A glutamate stands out from a helix of the target, a bacterial HPr family phosphocarrier protein, beside a small nonpolar patch bordered by more acidic side chains. The starting nanobody covers this site with its CDR loops and part of its framework.

Target sequence: MKEIKHIIKDPQGIHARPAGVLVKKAGEFSSKITITNKGKQADAKRILAVMSLGAKSGEELDFLIEGEDEQVAFEAISEFLKENL

Starting nanobody: QVQLVESGGGLVQAGGSLRLSCAASGFTSSIIYMNWFRRAPGKEREFVAAIRWDNGKTFYTDSVQGRFTISRDHAKNTVSLQMNSLRPEDTAVYYCAANARRGSEPYIYWGQGTRVTVSA

In silico complex, binder last:
């Protein structure tokens, strides 16, 4: 199991464009990827679930990644978050 | 289906180098990442390095950063791991893995492994 904690820097929070890219990237991996934001959880592979978090600038995202490819998923998603949120 | 075959393992003294290779065959057009993992005696399998197949972006675990280099030959569907400045703690069975697709679903394919022993 791998965990990423990330503070959203994008002033619009998780809006449709970065949500779409995140969902596509999460879908590259067989691992289960779950986001928690303010106690709400979302499957990172489901665009509507991610958008429904309503995550805003300055809030923390907590990613849990579990599976055979969890480490490469951790690296790829960490890079995405750093560069895009 | 994707098949992966590793080679290049062996016995080497600490401070030495080895180059591992992994050949992919079968439905290789679905490969998104190629990876190296390792399993040390008595330990769980751990990530070593990965390369994104389309653009060459690389990732490394901290303990090998600066010593190991993953590279790809896109035309031959091979990935290599150049391992320099080897240490006894690098002793493990090294596995090639591919993040790819099986049908429409993400899937990870595994090689059978190649043994690396680093003697003090």
């Amino acid at each position: 199991m791998k965990e990423i904690k990330h503070i959203i820097k994008d002033p619009q929070g998780i809006h449709a464009r970065p949500a779409g890219v995140l969902v596509k990237k999460a879908g590259e991996f067989s691992s289960k990827i779950t986001i928690t934001n303010k106690g709400k959880q979302a499957d990172a592979k489901r665009i509507l679930a991610v958008m429904s978090l309503g995550a805003k600038s300055g809030e923390e995202l907590d990613f849990l990644i579990e599976g055979e490819d969890e480490q490469v998923a951790f690296e790829a998603i960490s890079e995405f978050l750093k560069e895009n949120l | 289906q994707v098949q992966l075959v590793e080679s290049g393992g062996g016995l080497v003294q600490a401070g030495g180098s080895l180059r591992l290779s992994c050949a992919a065959s079968g439905f290789t057009s679905s490969i998104i990442y190629m990876n190296w993992f390792r399993r040390a005696p008595g330990k769980e399998r751990e990530f070593v390095a990965a390369i994104r197949w389309d653009n060459g972006k690389t990732f490394y675990t901290d303990s090998v950063q600066g010593r190991f280099t993953i590279s790809r030959d896109h035309a031959k569907n091979t990935v290599s791991l150049q391992m320099n400045s080897l240490r006894p703690e690098d002793t493990a069975v090294y596995y090639c893995a591919a993040n790819a697709r099986r049908g429409s679903e993400p899937y990870i394919y595994w090689g059978q492994g190649t043994r690396v022993t680093v003697s003090a």

That glutamate is the target's E28, and the patch is its F29 and V72. Numbering runs sequentially along each chain, without an antibody scheme. All structures and binding outcomes here are predicted, not measured.

## Design 1: R101→Y and P106→Q

Both changes are in CDR3, where R101 grazes target G27 and P106 rests against target F29 and S30. Predicted affinity is lower than for the starting nanobody, which remains the current lead. Y101 only skims the target, while Q106 keeps the proline's contacts and hydrogen-bonds to the backbone of target E28 and S30. These added bonds leave the decline unexplained.

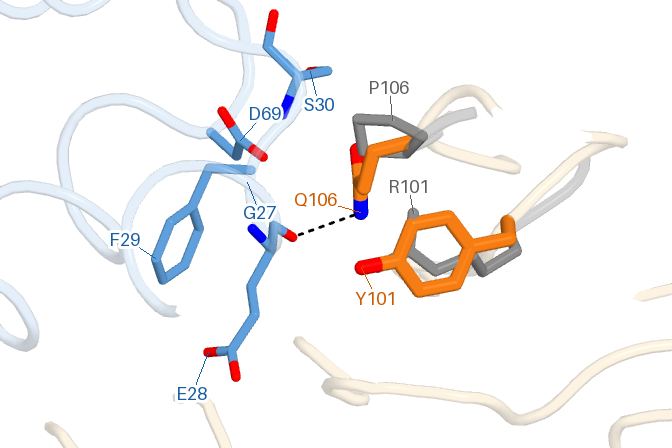
P106→Q and R101→Y near target G27, E28, F29, S30 and D69, with old side chains gray, new ones orange and target residues blue. Here and below, any dashes link polar atoms that lie close in one sampled model; the description keeps to bonds found in a majority of the models.

## Design 2: R52→Y and I108→G

In CDR2, R52 forms a salt bridge with target E28, close to the like charge of target K25. In CDR3, I108 lies against target E68 and D69. This design is expected to be a much weaker binder, and it has no reliable modelled placement. Losing either the charge pair or the isoleucine's packing could be responsible.

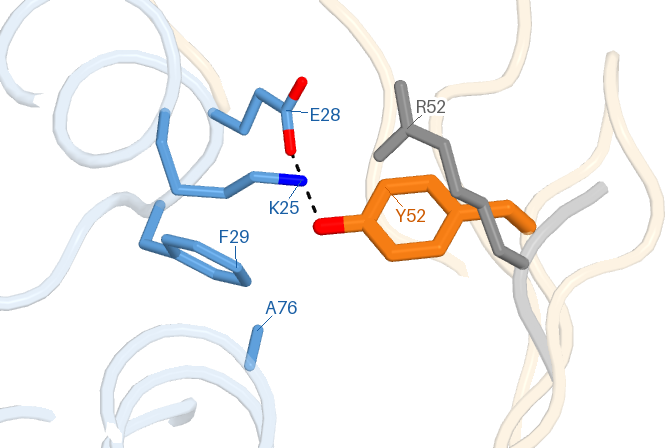
R52→Y with target K25, E28, F29 and A76.

## Design 3: R52→K and P106→Q

Lysine replaces the arginine paired with target E28, and glutamine replaces the proline on target F29 and S30. Predicted affinity is lower. K52 keeps the salt bridge and Q106 adds a hydrogen bond to the backbone of target G27, but framework R45 loses its salt bridge to target E68. Neither change can be blamed alone.

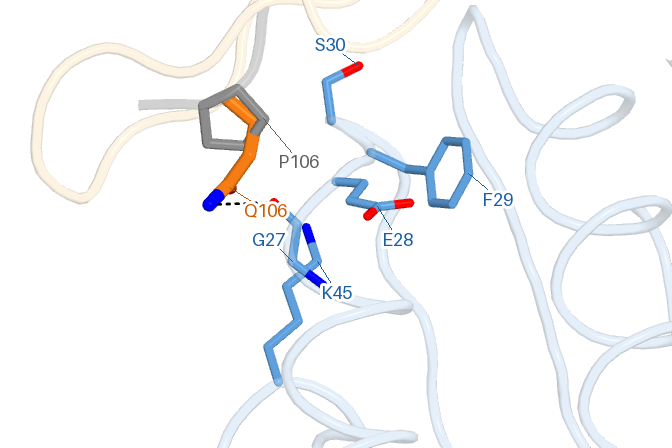
P106→Q beside target G27, E28, F29 and S30.

## Design 4: N35→D and F59→N

N35 in CDR1 brushes target V72, and F59 in CDR2 leans on target E75 and A76. Predicted affinity is far lower with this pair, and no dependable complex emerges. A new negative charge facing an acidic site and the loss of a nonpolar ring are both plausible causes.

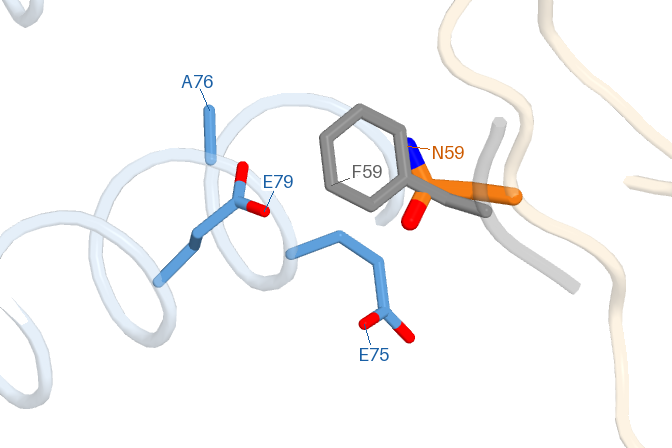
F59→N with target E75, A76 and E79.

## Design 5: I108→K

A positive side chain replaces the CDR3 isoleucine that lies along target E68 and D69. The result is expected to be a weaker binder. K108 touches both acids without forming a salt bridge. In the framework, F47 gains contact with target E75, while R45 loses its pairing with target E68. Nonpolar packing seems to serve position 108 better than an unpaired charge.

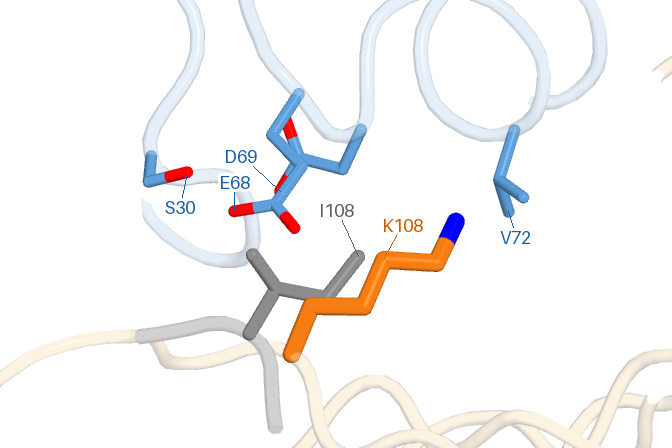
I108→K among target S30, E68, D69 and V72.

## Design 6: N99→R

N99 in CDR3 hydrogen-bonds to target D69. With arginine there, predicted affinity is much lower, and the nanobody cannot be placed with confidence. Arginine could in principle pair with the aspartate, but it is probably too long for the space.

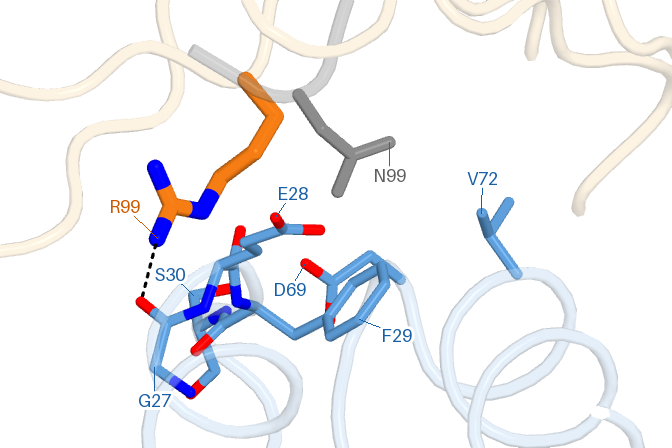
N99→R with target E28, F29, S30, D69 and V72.

## Design 7: P106→Y

A large aromatic ring replaces the CDR3 proline on target F29 and S30. Predicted affinity is lower than the current lead's. Y106 lies against target G27 and E28 instead, binder F47 reaches target E75, and binder R45 parts from target E68. The ring may simply not fit where proline sits.

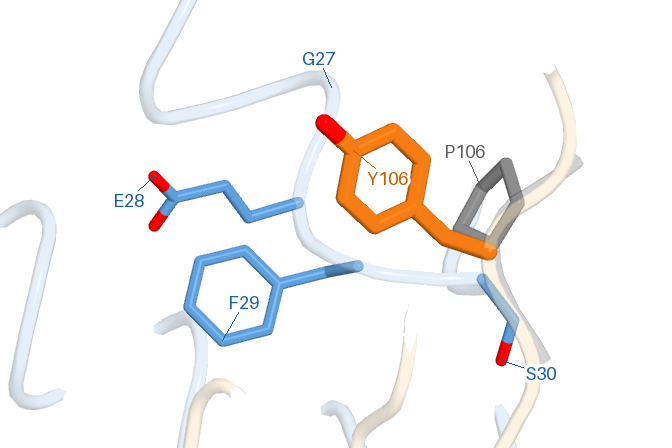
P106→Y near target G27, E28, F29 and S30.

## Design 8: K57→H

K57 in CDR2 lies against target E79 and forms a salt bridge with it. Predicted affinity is essentially unchanged, so the starting nanobody stays the current lead. H57 keeps the contact and makes a hydrogen bond, apparently an adequate substitute. Binder R45 again loses its bridge to target E68, which suggests that this loss alone does not explain the earlier declines.

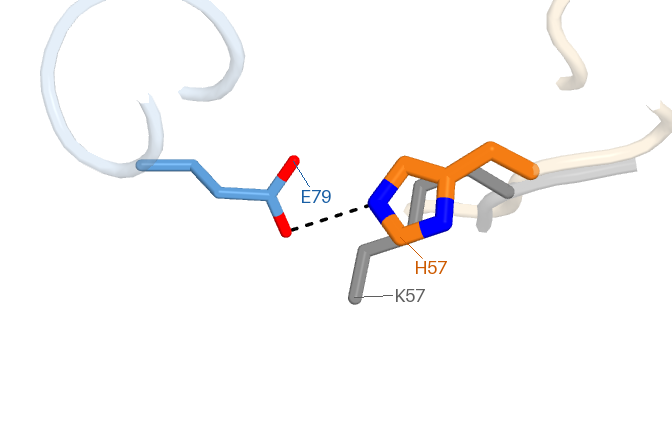
K57→H facing target E79.

## Design 9: R52→L

This CDR2 change removes the charge that pairs with target E28 and sits near target K25. The design is expected to be a weaker binder. L52 makes no lasting contact with the target, so the salt bridge appears to be worth more than any relief from repulsion by that lysine.

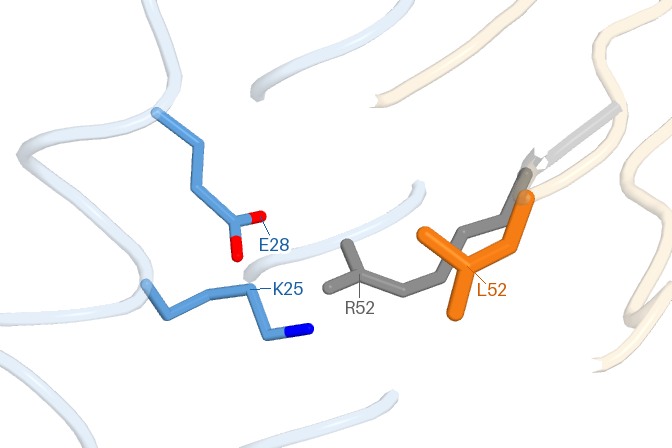
R52→L with target K25 and E28.

## Design 10: Y33→V and N99→Q

Y33 in CDR1 hydrogen-bonds to target E28 and covers target E28, F29 and V72, while binder N99 bonds to target D69. Predicted affinity is lower. V33 hardly reaches the nonpolar patch, and Q99 touches the aspartate without the hydrogen bond. Either loss could account for the result.

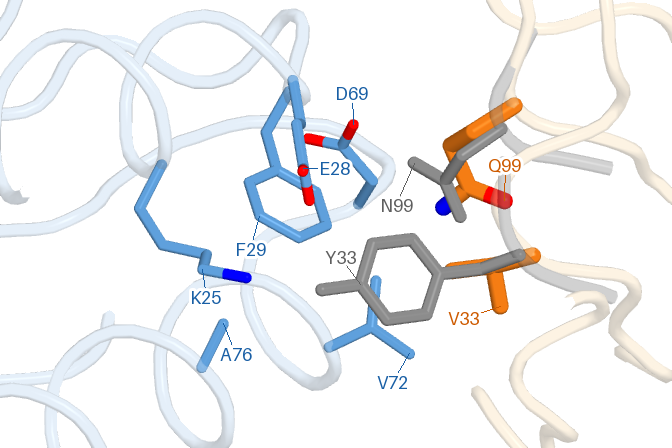
Y33→V and N99→Q with target E28, F29, D69 and V72.

## Design 11: F59→L and I108→V

Smaller nonpolar residues replace binder F59, on target E75 and A76, and binder I108, on target E68 and D69. Predicted affinity is higher, and this design becomes the current lead, carrying both changes forward.

L59 settles against target Q71, V72 and E75, and V108 keeps the isoleucine's contacts. Binder Y33 loses its hydrogen bond to target E28, and binder F47 leaves target V72. The trimmer side chains may seat the nanobody better, though their contributions cannot be separated.

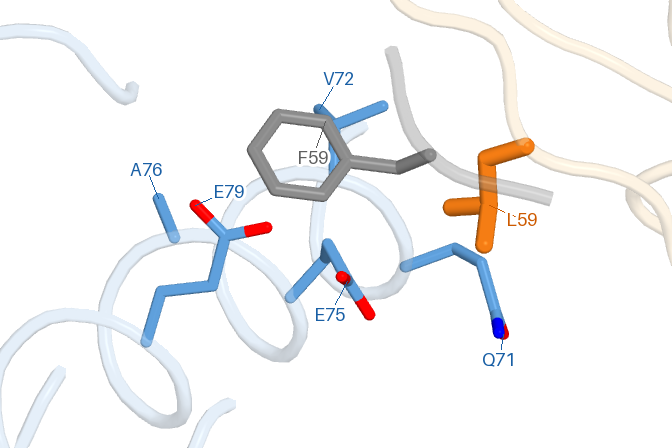
F59→L along target Q71, V72, E75, A76 and E79.

## Design 12: N99→R

Arginine again replaces the asparagine bonded to target D69, now in a binder with L59 and V108. It is expected to be a far weaker binder than the current lead, and its position on the target is uncertain. The same result in both backgrounds points to a local problem, probably size.

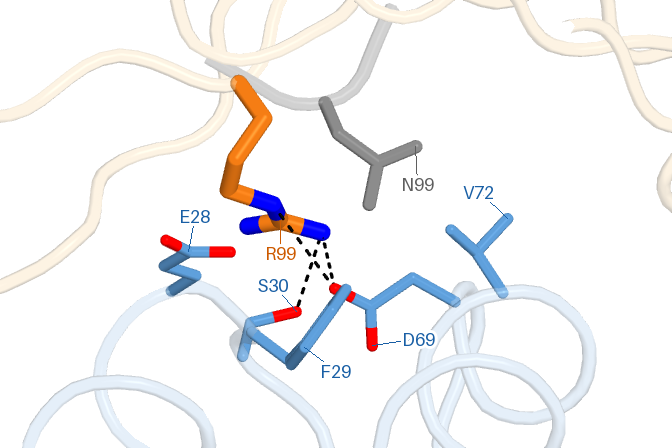
N99→R amid target E28, F29, S30, D69 and V72.

## Design 13: P106→L

Leucine takes the place of the proline resting on target F29 and S30. Predicted affinity is lower. L106 keeps those contacts and adds target E28. Binder Y33 regains its bond to that glutamate, and framework F37 and R45 reach target Q71. However, binder Y33 and L59 both leave target V72, and L59 also leaves target Q71. Bulk at 106 may tilt the nanobody off the valine.

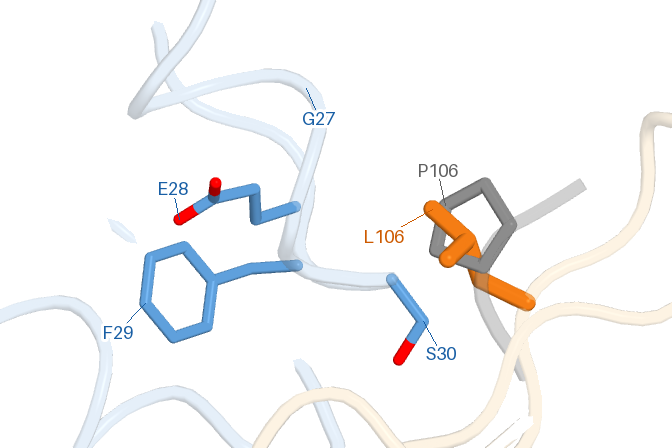
P106→L beside target G27, E28, F29 and S30.

## Design 14: N35→M

The CDR1 asparagine that only just reaches target V72 becomes methionine. This design is expected to be a stronger binder and takes over as the current lead. M35 packs against the valine, and a longer, flexible, nonpolar side chain probably fills space that the amide leaves open.

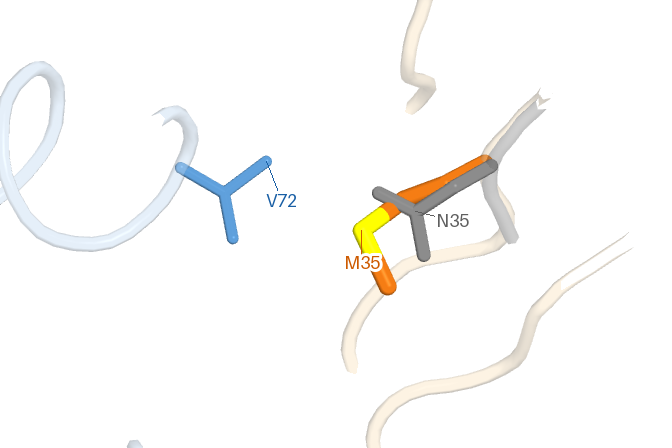
N35→M next to target V72.

## Design 15: N99→Y and Y107→T

In the current lead's CDR3, N99 hydrogen-bonds to target D69 and the backbone of target E28, while Y107 grazes target S30. Predicted affinity is far lower, with no trustworthy model of the complex. The arginine results make bulk at 99 the likelier cause, but T107 may contribute.

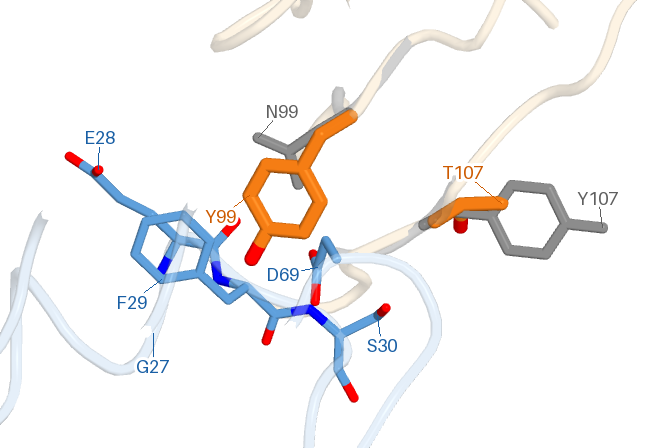
N99→Y and Y107→T laid onto the earlier design's pose, with target G27, E28, F29, S30 and D69.

## Design 16: P106→A

Alanine replaces the proline that contacts target F29 and S30. Predicted affinity is higher, and the change joins the current lead. A106 touches only target F29, so extra contact at this position is not the reason. Since every design with a larger residue here fares worse, a small side chain may let CDR3 settle more comfortably.

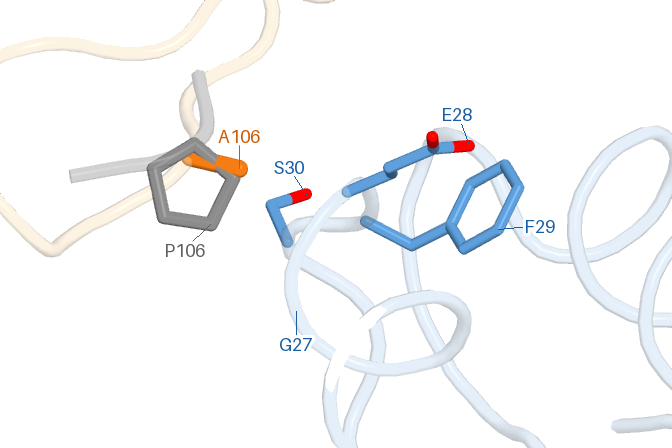
P106→A with target G27, E28, F29 and S30.

## Design 17: N99→K and A106→P

Lysine replaces the asparagine bonded to target D69 and the E28 backbone, and proline returns in place of the alanine on target F29. The design is expected to be a much weaker binder.

K99 keeps the backbone bond and forms a salt bridge with target D69, and P106 touches target E28, F29 and S30. Yet binder I32 and R52 lose their hold on target E28, and binder R101 loses a hydrogen bond to the backbone of target G27. Together, the larger residues seem to displace neighboring contacts.

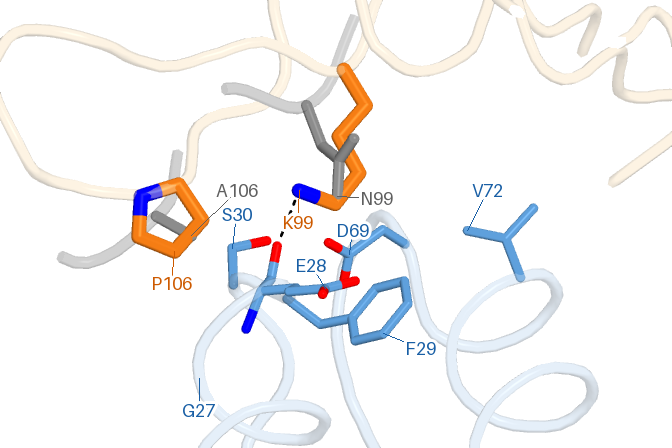
N99→K and A106→P near target G27, E28, F29, S30 and D69.

## Design 18: I32→Y

I32 in CDR1 rests against target E28. With tyrosine, predicted affinity is about the same, and the current lead keeps isoleucine. Y32 makes the same contact, so its extra bulk appears to find nothing more to engage.

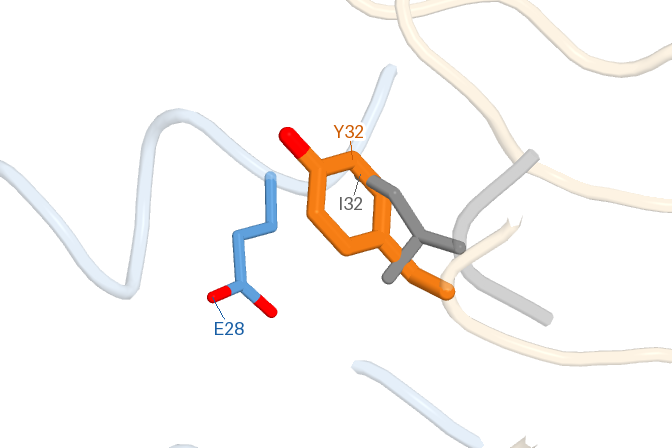
I32→Y beside target E28.

## The final design and what the target favors

The best overall is design 16, which carries N35→M, F59→L, P106→A and I108→V. Its predicted affinity is far higher than the starting nanobody's, and its interface is modelled with confidence.

Final nanobody: QVQLVESGGGLVQAGGSLRLSCAASGFTSSIIYMMWFRRAPGKEREFVAAIRWDNGKTLYTDSVQGRFTISRDHAKNTVSLQMNSLRPEDTAVYYCAANARRGSEAYVYWGQGTRVTVSA

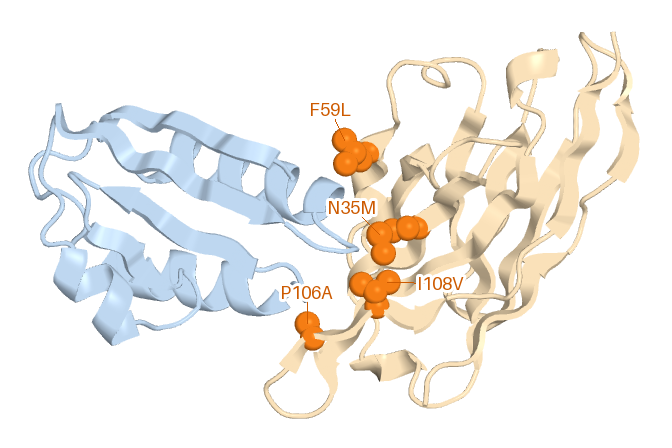
The whole final complex, with the target pale blue, the binder pale orange and side chains that differ from the start as orange spheres.

The predictions favor nonpolar cover for target F29 and V72: an aromatic ring at binder position 33, methionine at 35 and a small residue such as alanine at 106. Leucine at 59 and valine at 108 are favored as a pair.

Around that patch, they favor polar groups that fit closely. Binder N99 links target D69 to the E28 backbone, and a positive charge at 52 pairs with target E28. Position 57 accepts lysine or histidine against target E79, and 32 accepts isoleucine or tyrosine. Binder F47, R101 and W110 complete the modelled interface at target Q71, G27 and E68, respectively.

The predictions disfavor larger residues at 99 above all, along with bulk at 106, loss of the charge at 52 and lysine at 108. Although the site is acidic, no design that adds a positive charge has higher predicted affinity, so fit appears to matter more than extra charge.